The target is the N-terminal Rossmann domain of ketol-acid reductoisomerase (NAD(P)(+)), or KARI, from Ignisphaera aggregans.

Target sequence: AKIYKDEDISLEPIKNKTIAILGYGSQGRAWALNLRDSGLNVVVGLERQGDSWRRAIDDGFKPMYTKDAVAIADIIVFLVPDMVQKSLWLNSVKDFMKKGADLVFAHGFNIHFKIIEPPKDSDVYMIAPKSPGPIVRRSYEMGGGVPALVAVYQNVSGEALQKALAIAKGIGCARAGVIES

Starting nanobody binder, numbered sequentially along the chain: EVQLVESGGGVVQPGGSLRLSCAASGFTISSYSMSWVRQAPGKGPEWVSSIFAVGNIKMYADSVKGRFTISRDNSKNTLYLQMNSLRPEDTALYYCAKDGDYDDDLGRSSQGTLVTVSS

In silico complex, binder last:
Amino acid sequence: AKIYKDEDISLEPIKNKTIAILGYGSQGRAWALNLRDSGLNVVVGLERQGDSWRRAIDDGFKPMYTKDAVAIADIIVFLVPDMVQKSLWLNSVKDFMKKGADLVFAHGFNIHFKIIEPPKDSDVYMIAPKSPGPIVRRSYEMGGGVPALVAVYQNVSGEALQKALAIAKGIGCARAGVIES
Amino acid sequence: EVQLVESGGGVVQPGGSLRLSCAASGFTISSYSMSWVRQAPGKGPEWVSSIFAVGNIKMYADSVKGRFTISRDNSKNTLYLQMNSLRPEDTALYYCAKDGDYDDDLGRSSQGTLVTVSS
């Protein structure tokens, strides 16, 4: 398998895209902060104004309800527990997302087992960091990173792999190494 | 319930060796990517090494490459870190972590195992 490092990857495929991070648990927070620190355009989408909403505000985001976040997003990242993803998709994403927006996951369970059936006009891919969210964030802050796996499940644009690698770089994983599965 | 129990830490002189163990229960270690992480006193956590389930690929932080070796024994459901040529800057509390889940607190370790490298 090929291992990609920072020097192998360009942020250009995602530089002018709006990236919606759905969920603000430990991974969601790490991705949102790291992508923002990498100079990318990030919005945070949440279902309610609970603890995650307040934490996002404390970190300097203006969180939005999921429906509003996906309506403006070019890239939609699911960082909620697997058990929640189907209901989030059906109730708050599917009917509100922009035509052709990317669907991105940190774990392949729901796509692999066809629990979420993506639109045929969307790129679908995964970036799976191989460490808990606090370490993904902390390593980035220290100038390093944790390794990640990437996988492309649907490549409509011809650029799905390049976008997956760009996100992996944006969250710091290419500093350690990114493996295509 | 997923549990990870680290052991094998201790006090060692510079240039010495230690082997850390991470005994896993509640899941099959060979089915997941596994990592070692360390945290020096007063500092944030630092990724040390990972072993991937796919292809059994091993990766190391630059600071430990050539000195540390990650491995696992699937019959004992145990992850190892062989640490050679230890330096004072390797002093830290070492944890193992289960990878592959994006949920909060993935690969939760209990207390870790302390490695002190000093004269």

Every structure and outcome here is computed by a prediction model, with nothing measured in the lab.

## Design 1: CDR1 and CDR2

What do the binder mutations S31N, A53V and V54I do together?

The design comes out level in the prediction with the starting nanobody, which remains the reference. Unlike valine, the longer I54 reaches target L149 and S181, while N31 and V53 make no lasting contact. The binder shifts position, with no net benefit.

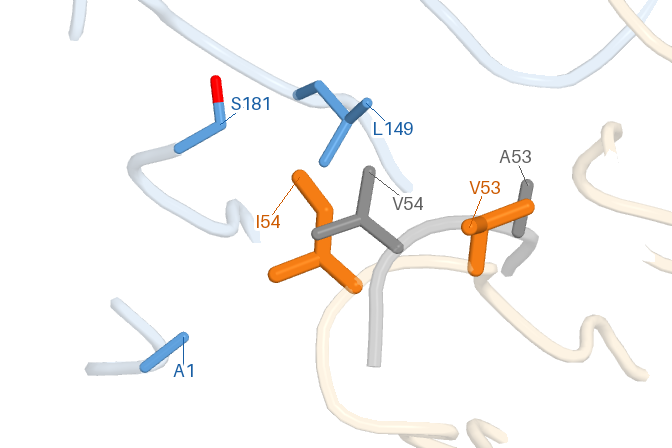
V54I and A53V near target A1, L149 and S181, with old side chains gray, new ones orange and target residues blue. Each close-up shows one of several predicted models, with close polar atoms joined by dashes; some don't hold up in repeat predictions, and the text doesn't count them.

## Design 2: Polarity and charge

How does the binder fare with M59N, D101T and D104R?

It falls far behind in the prediction. In the reference, M59 rests against target I3, P147, G177 and I179, and D104 hydrogen-bonds to target S26. The mutant cannot be placed reliably. A short, polar asparagine may suit the hydrophobic patch poorly, but the charge changes could also matter.

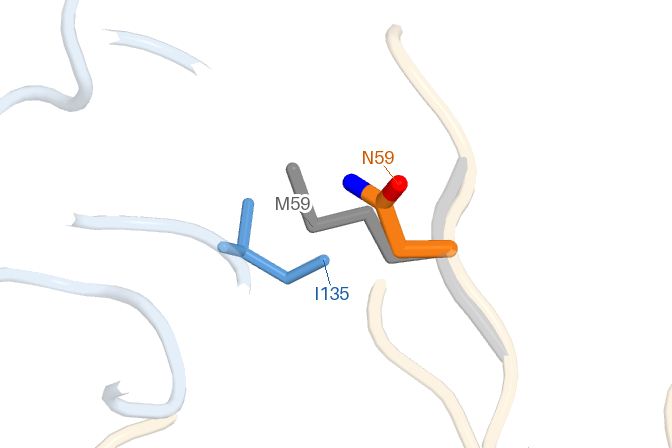
M59N with target I135, the old binder overlaid on the new pose.

## Design 3: Acid to amide

Does removing a charge with D105N matter?

The prediction is about even. N105 touches target S26, whereas the aspartate had no regular partner. Other contacts come and go: binder D99 gains a salt bridge to target K130, while binder F52 leaves target L149.

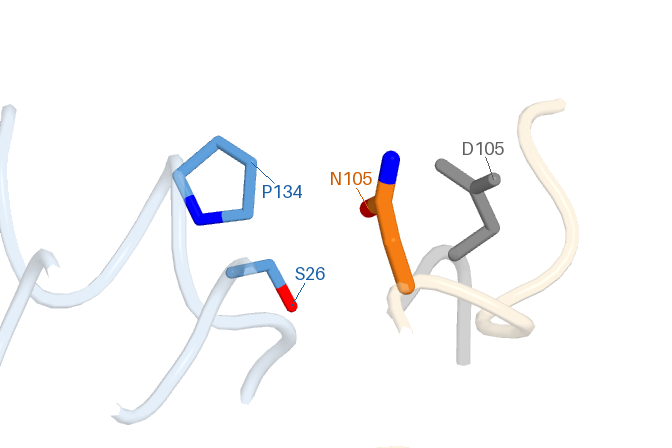
D105N beside target S26 and P134.

## Design 4: CDR1 and CDR3

What follows from S33W, D99N and Y102H?

This design comes out behind in the prediction. Binder S33 and D99 originally flank target K130, and Y102 meets target Q27, A106 and H107. Tryptophan may crowd the lysine, but the new arrangement is too uncertain to show this, and no mutation can be singled out.

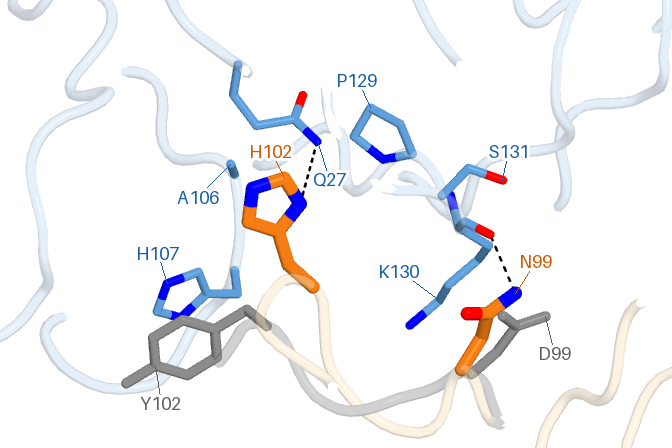
Y102H and D99N in an overlay near target Q27, A106, H107 and K130.

## Design 5: A ring and two amides

Where do I57F, M59Q and D99N leave the design?

Far behind the reference in the prediction. Binder I57 and M59 had both lain against target I179, and D99 against target K130. No dependable pose emerges. As in design 2, position 59 turns polar, a plausible cost that is not isolated here.

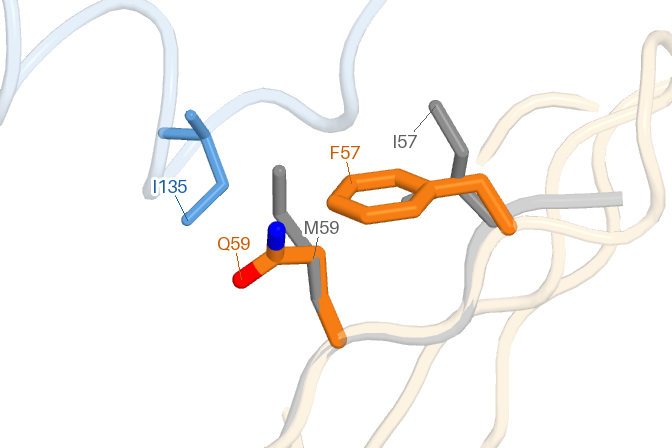
M59Q and I57F in an overlay with target I135.

## Design 6: Two acids and an isoleucine

What happens with S33D, V54I and G55E?

The design comes out ahead in the prediction and becomes the reference. D33 keeps serine's contact with target K130 and adds a salt bridge to its positive charge. Previously idle positions also engage: I54 touches target A1 and S181, and E55 hydrogen-bonds to the backbone of target A1. Any of these may contribute, and all three mutations carry forward.

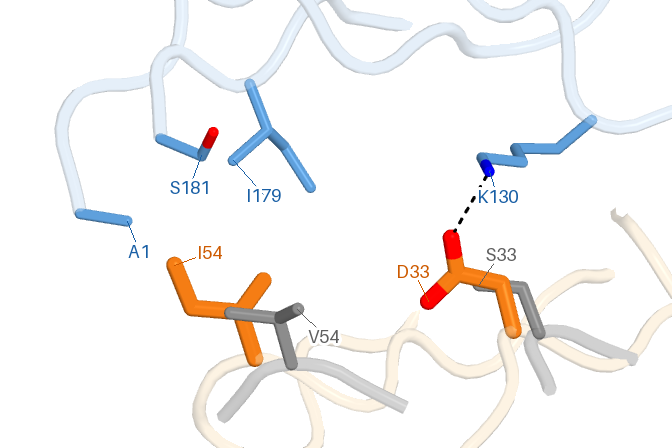
V54I and S33D with target A1, K130, I179 and S181.

## Design 7: Position 57

What is the effect of I57D alone?

It puts the design far behind in the prediction. I57 sits against target I3 and I179, and with aspartate the model finds no convincing placement. A charged group is costly to strip of water, so this hydrophobic surface probably needs a nonpolar partner.

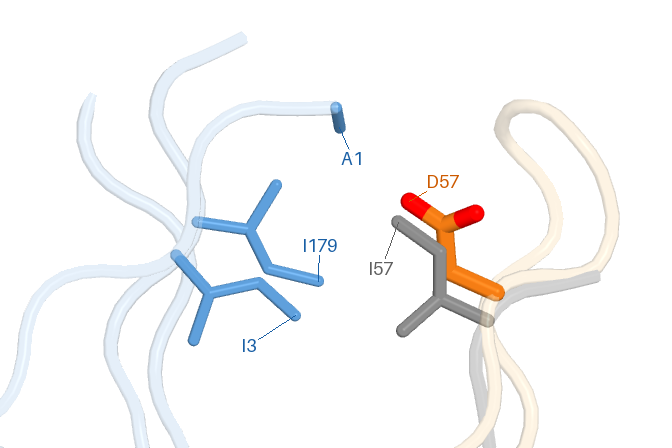
I57D near target A1, I3 and I179.

## Design 8: Shorter side chains and a proline

How do E55D, K58T and G107P compare with the reference?

They finish level in the prediction and are not kept. The shorter D55 retains the hydrogen bond to target A1, though not glutamate's close fit against it. Binder positions 58 and 107 have no consistent target partner before or after.

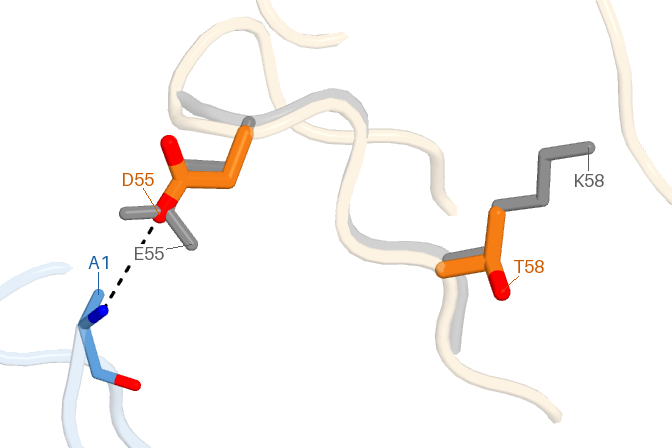
E55D and K58T with target A1.

## Design 9: Positions 53, 106 and 107

What comes of A53V, L106D and G107W?

The design moves ahead in the prediction, and all three join the reference. Where glycine offered no side chain, W107 lays its broad ring against target P132, P134 and I135. D106 gives up leucine's contact with target P132, V53 stays unengaged, and binder D99 gains a salt bridge to target K130. The tryptophan is a tempting explanation, but it does not arrive alone.

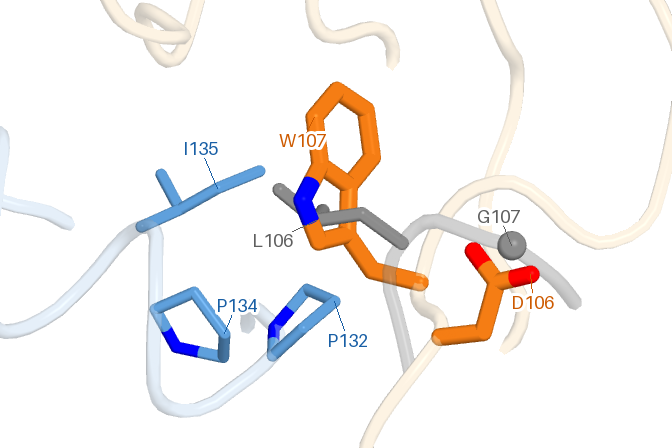
G107W and L106D in an overlay with target P132, P134 and I135.

## Design 10: Position 33

What does D33Y do?

The design lands far behind in the prediction. Y33 still touches target K130 and reaches P147, but the salt bridge disappears, and binder F52 loses contact with both of those target residues. Lost charge pairing and crowding by the ring are both plausible causes.

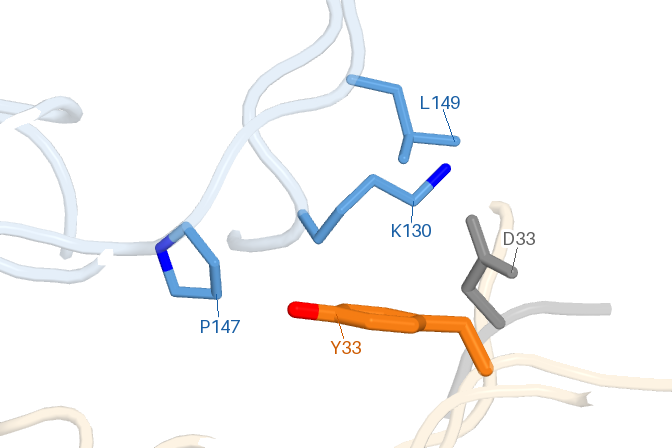
D33Y beside target K130, P147 and L149.

## Design 11: Leucine at 107

Does W107L change the picture?

The two designs come out about even in the prediction, so W107 stays. Leucine does not maintain the contacts with target P132, P134 and I135, while binder Y102 gains hydrogen bonds to the target backbone at A128 and P129. Tryptophan thus looks dispensable, perhaps because the loop can settle in another way.

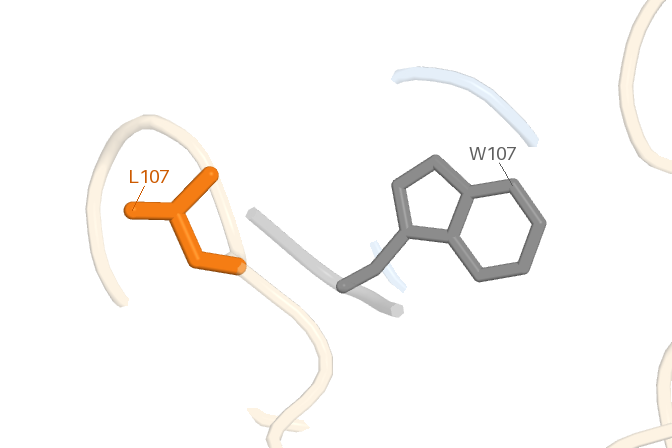
W107L in an overlay, with no target residue near enough to draw.

## Design 12: Phenylalanine at 107

And what about W107F?

The prediction is again level, leaving the reference unchanged. The binder shifts, and the smaller ring keeps target P132 while trading P134 and I135 for K130 and S131. Binder D101 and D103 find new backbone hydrogen bonds, which also suggests an adaptable CDR3.

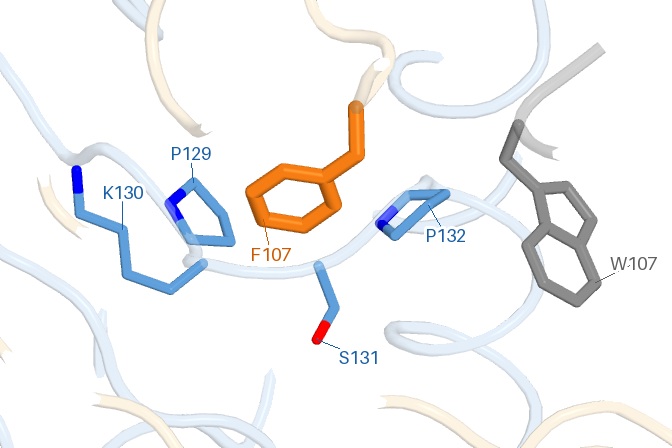
W107F in an overlay with target P129, K130, S131 and P132.

## Design 13: Positions 55, 106 and 107

How does the combination E55D, D106L and W107P fare?

It drops behind in the prediction. D55 still hydrogen-bonds to target A1, but P107 loses tryptophan's contacts, and the restored L106 does not regain target P132. Proline may restrict the loop in ways leucine and phenylalanine do not. Design 8 had these same three residues and tied an earlier reference, so this may simply undo the gain of design 9.

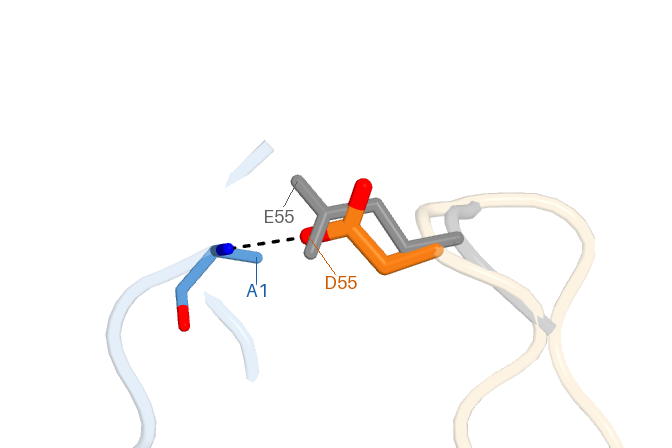
E55D next to target A1.

## Design 14: Positions 50, 52 and 100

What do S50V, F52I and G100H bring?

A tie in the prediction, so the reference stands. I52 keeps target K130 and L149 but lets go of P147 and I179. Binder position 50 still only grazes the target, and H100 loses glycine's faint contact with target H107. In this combination, an aromatic ring at 52 appears unnecessary.

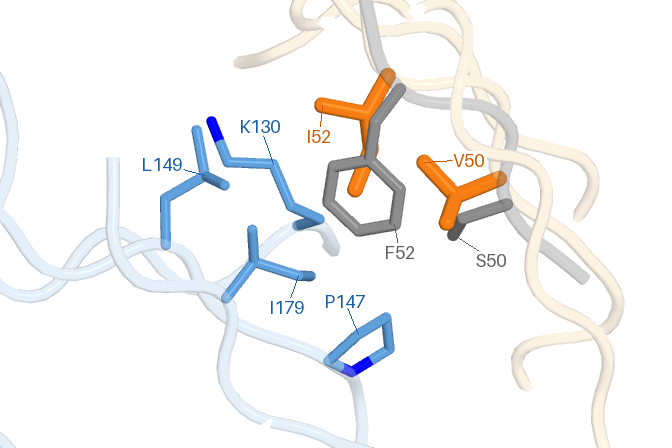
F52I and S50V with target K130, P147, L149 and I179.

## Design 15: Positions 58, 102 and 104

Do K58T, Y102L and D104S make a difference?

The design is neither ahead nor behind in the prediction and is set aside. Binder Y102 and D104 only brush the target in the reference. L102 now meets target Q27 and A106 and makes a backbone hydrogen bond to S26, while binder S104 touches target P134 and T58 stays clear. These closer contacts bring no evident gain.

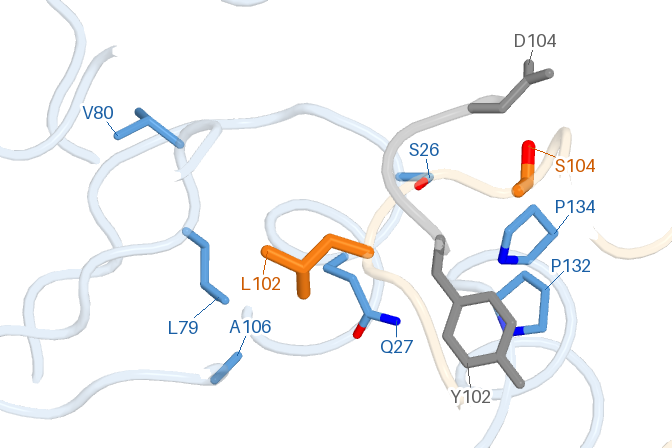
Y102L and D104S near target S26, Q27, A106 and P134.

## Design 16: Three nonpolar residues

What happens with D33V, S35L and E55M?

The design keeps pace in the prediction without replacing the reference. V33 touches target K130 with no salt bridge, while L35 and M55 swap hydrogen bonds to the target backbone for simple contact with target S131 and A1, respectively. The binder shifts and picks up target M142 and S139, which may compensate.

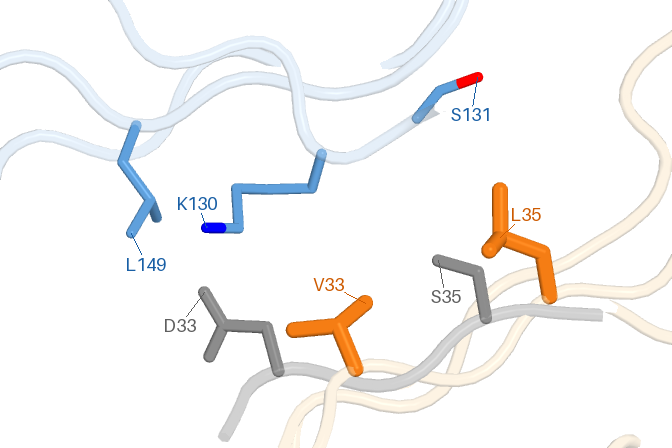
D33V and S35L with target K130, S131 and L149.

## Design 17: Tryptophan at 52

Where does F52W place the design?

It comes out far behind in the prediction. W52 retains target K130, P147, L149 and I179 and even adds A148, so its own contacts do not explain the drop. Binder I54, however, loses target A1 and S181, hinting that the larger ring displaces its loop.

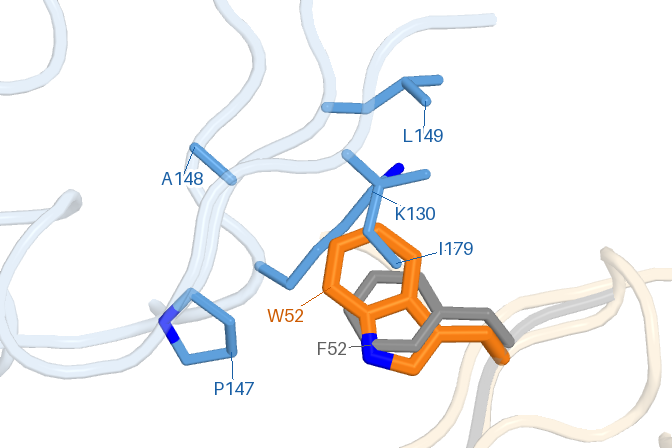
F52W among target K130, P147, A148, L149 and I179.

## Design 18: Across CDR2

What is the result of S50Y, E55I and I57K?

The prediction puts this design far behind, and its pose is uncertain. Lysine puts a charge where I57 met target I3 and I179, echoing design 7. Tyrosine also adds bulk near target K130 and P147, and I55 cannot make glutamate's hydrogen bond to target A1, so the cause may be shared.

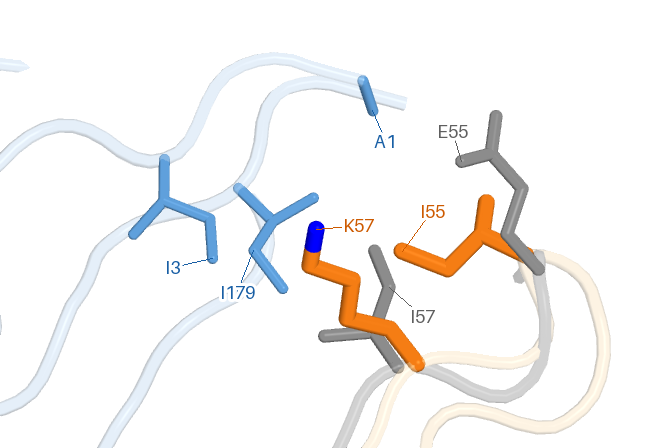
I57K and E55I near target A1, I3 and I179.

## Design 19: Leucine at 52

How does F52L compare?

It edges slightly ahead in the prediction and becomes the reference. L52 keeps target K130 and I179 but releases P147 and L149, and binder M59 loses target I3. Lost contacts do not explain a gain. With isoleucine tolerated and tryptophan costly, limited room is a reasonable inference.

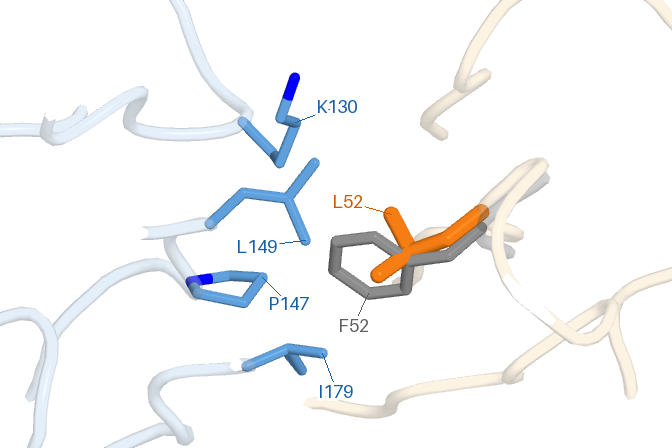
F52L with target K130, P147, L149 and I179.

## What the predictions favor

Design 19 is the best overall and comes out far ahead of the start in the prediction, with moderate confidence in its modelled interface. It carries S33D, F52L, A53V, V54I, G55E, L106D and G107W.

Final sequence: EVQLVESGGGVVQPGGSLRLSCAASGFTISSYDMSWVRQAPGKGPEWVSSILVIENIKMYADSVKGRFTISRDNSKNTLYLQMNSLRPEDTALYYCAKDGDYDDDDWRSSQGTLVTVSS

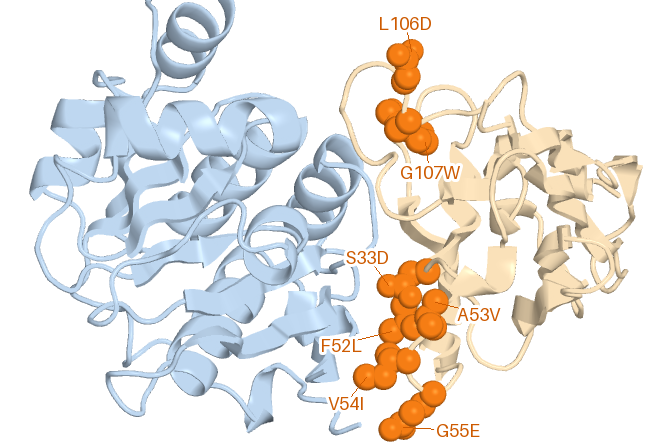
The final complex, with the target pale blue, the binder pale orange and side chains that differ from the start as orange spheres.

The predictions favor compact side chains around target K130. Binder D33 and D99 form salt bridges with it, and S35 hydrogen-bonds to its backbone. The charge at 33 is not indispensable, since valine holds level in one combination.

They also favor medium-sized nonpolar residues facing the target patch of I3, P147 and I179: leucine at binder 52, isoleucine at 57 and probably methionine at 59, which changes only alongside other mutations. The binder framework extends this hydrophobic cover, with W47 against target V146, P147 and A176, and V37 and P45 against target I135, though these three positions are never varied.

Binder I54 and E55 reach the ends of the target chain as modelled, which may present differently in the whole enzyme. Binder 107 accepts tryptophan, phenylalanine or leucine about equally, and several other CDR3 mutations are tolerated.

The changes to avoid, on these predictions, are a charge at 57, a large ring at 33, tryptophan at 52 and, less certainly, a polar residue at 59. Against this target, suitable size and polarity appear to matter more than added contact.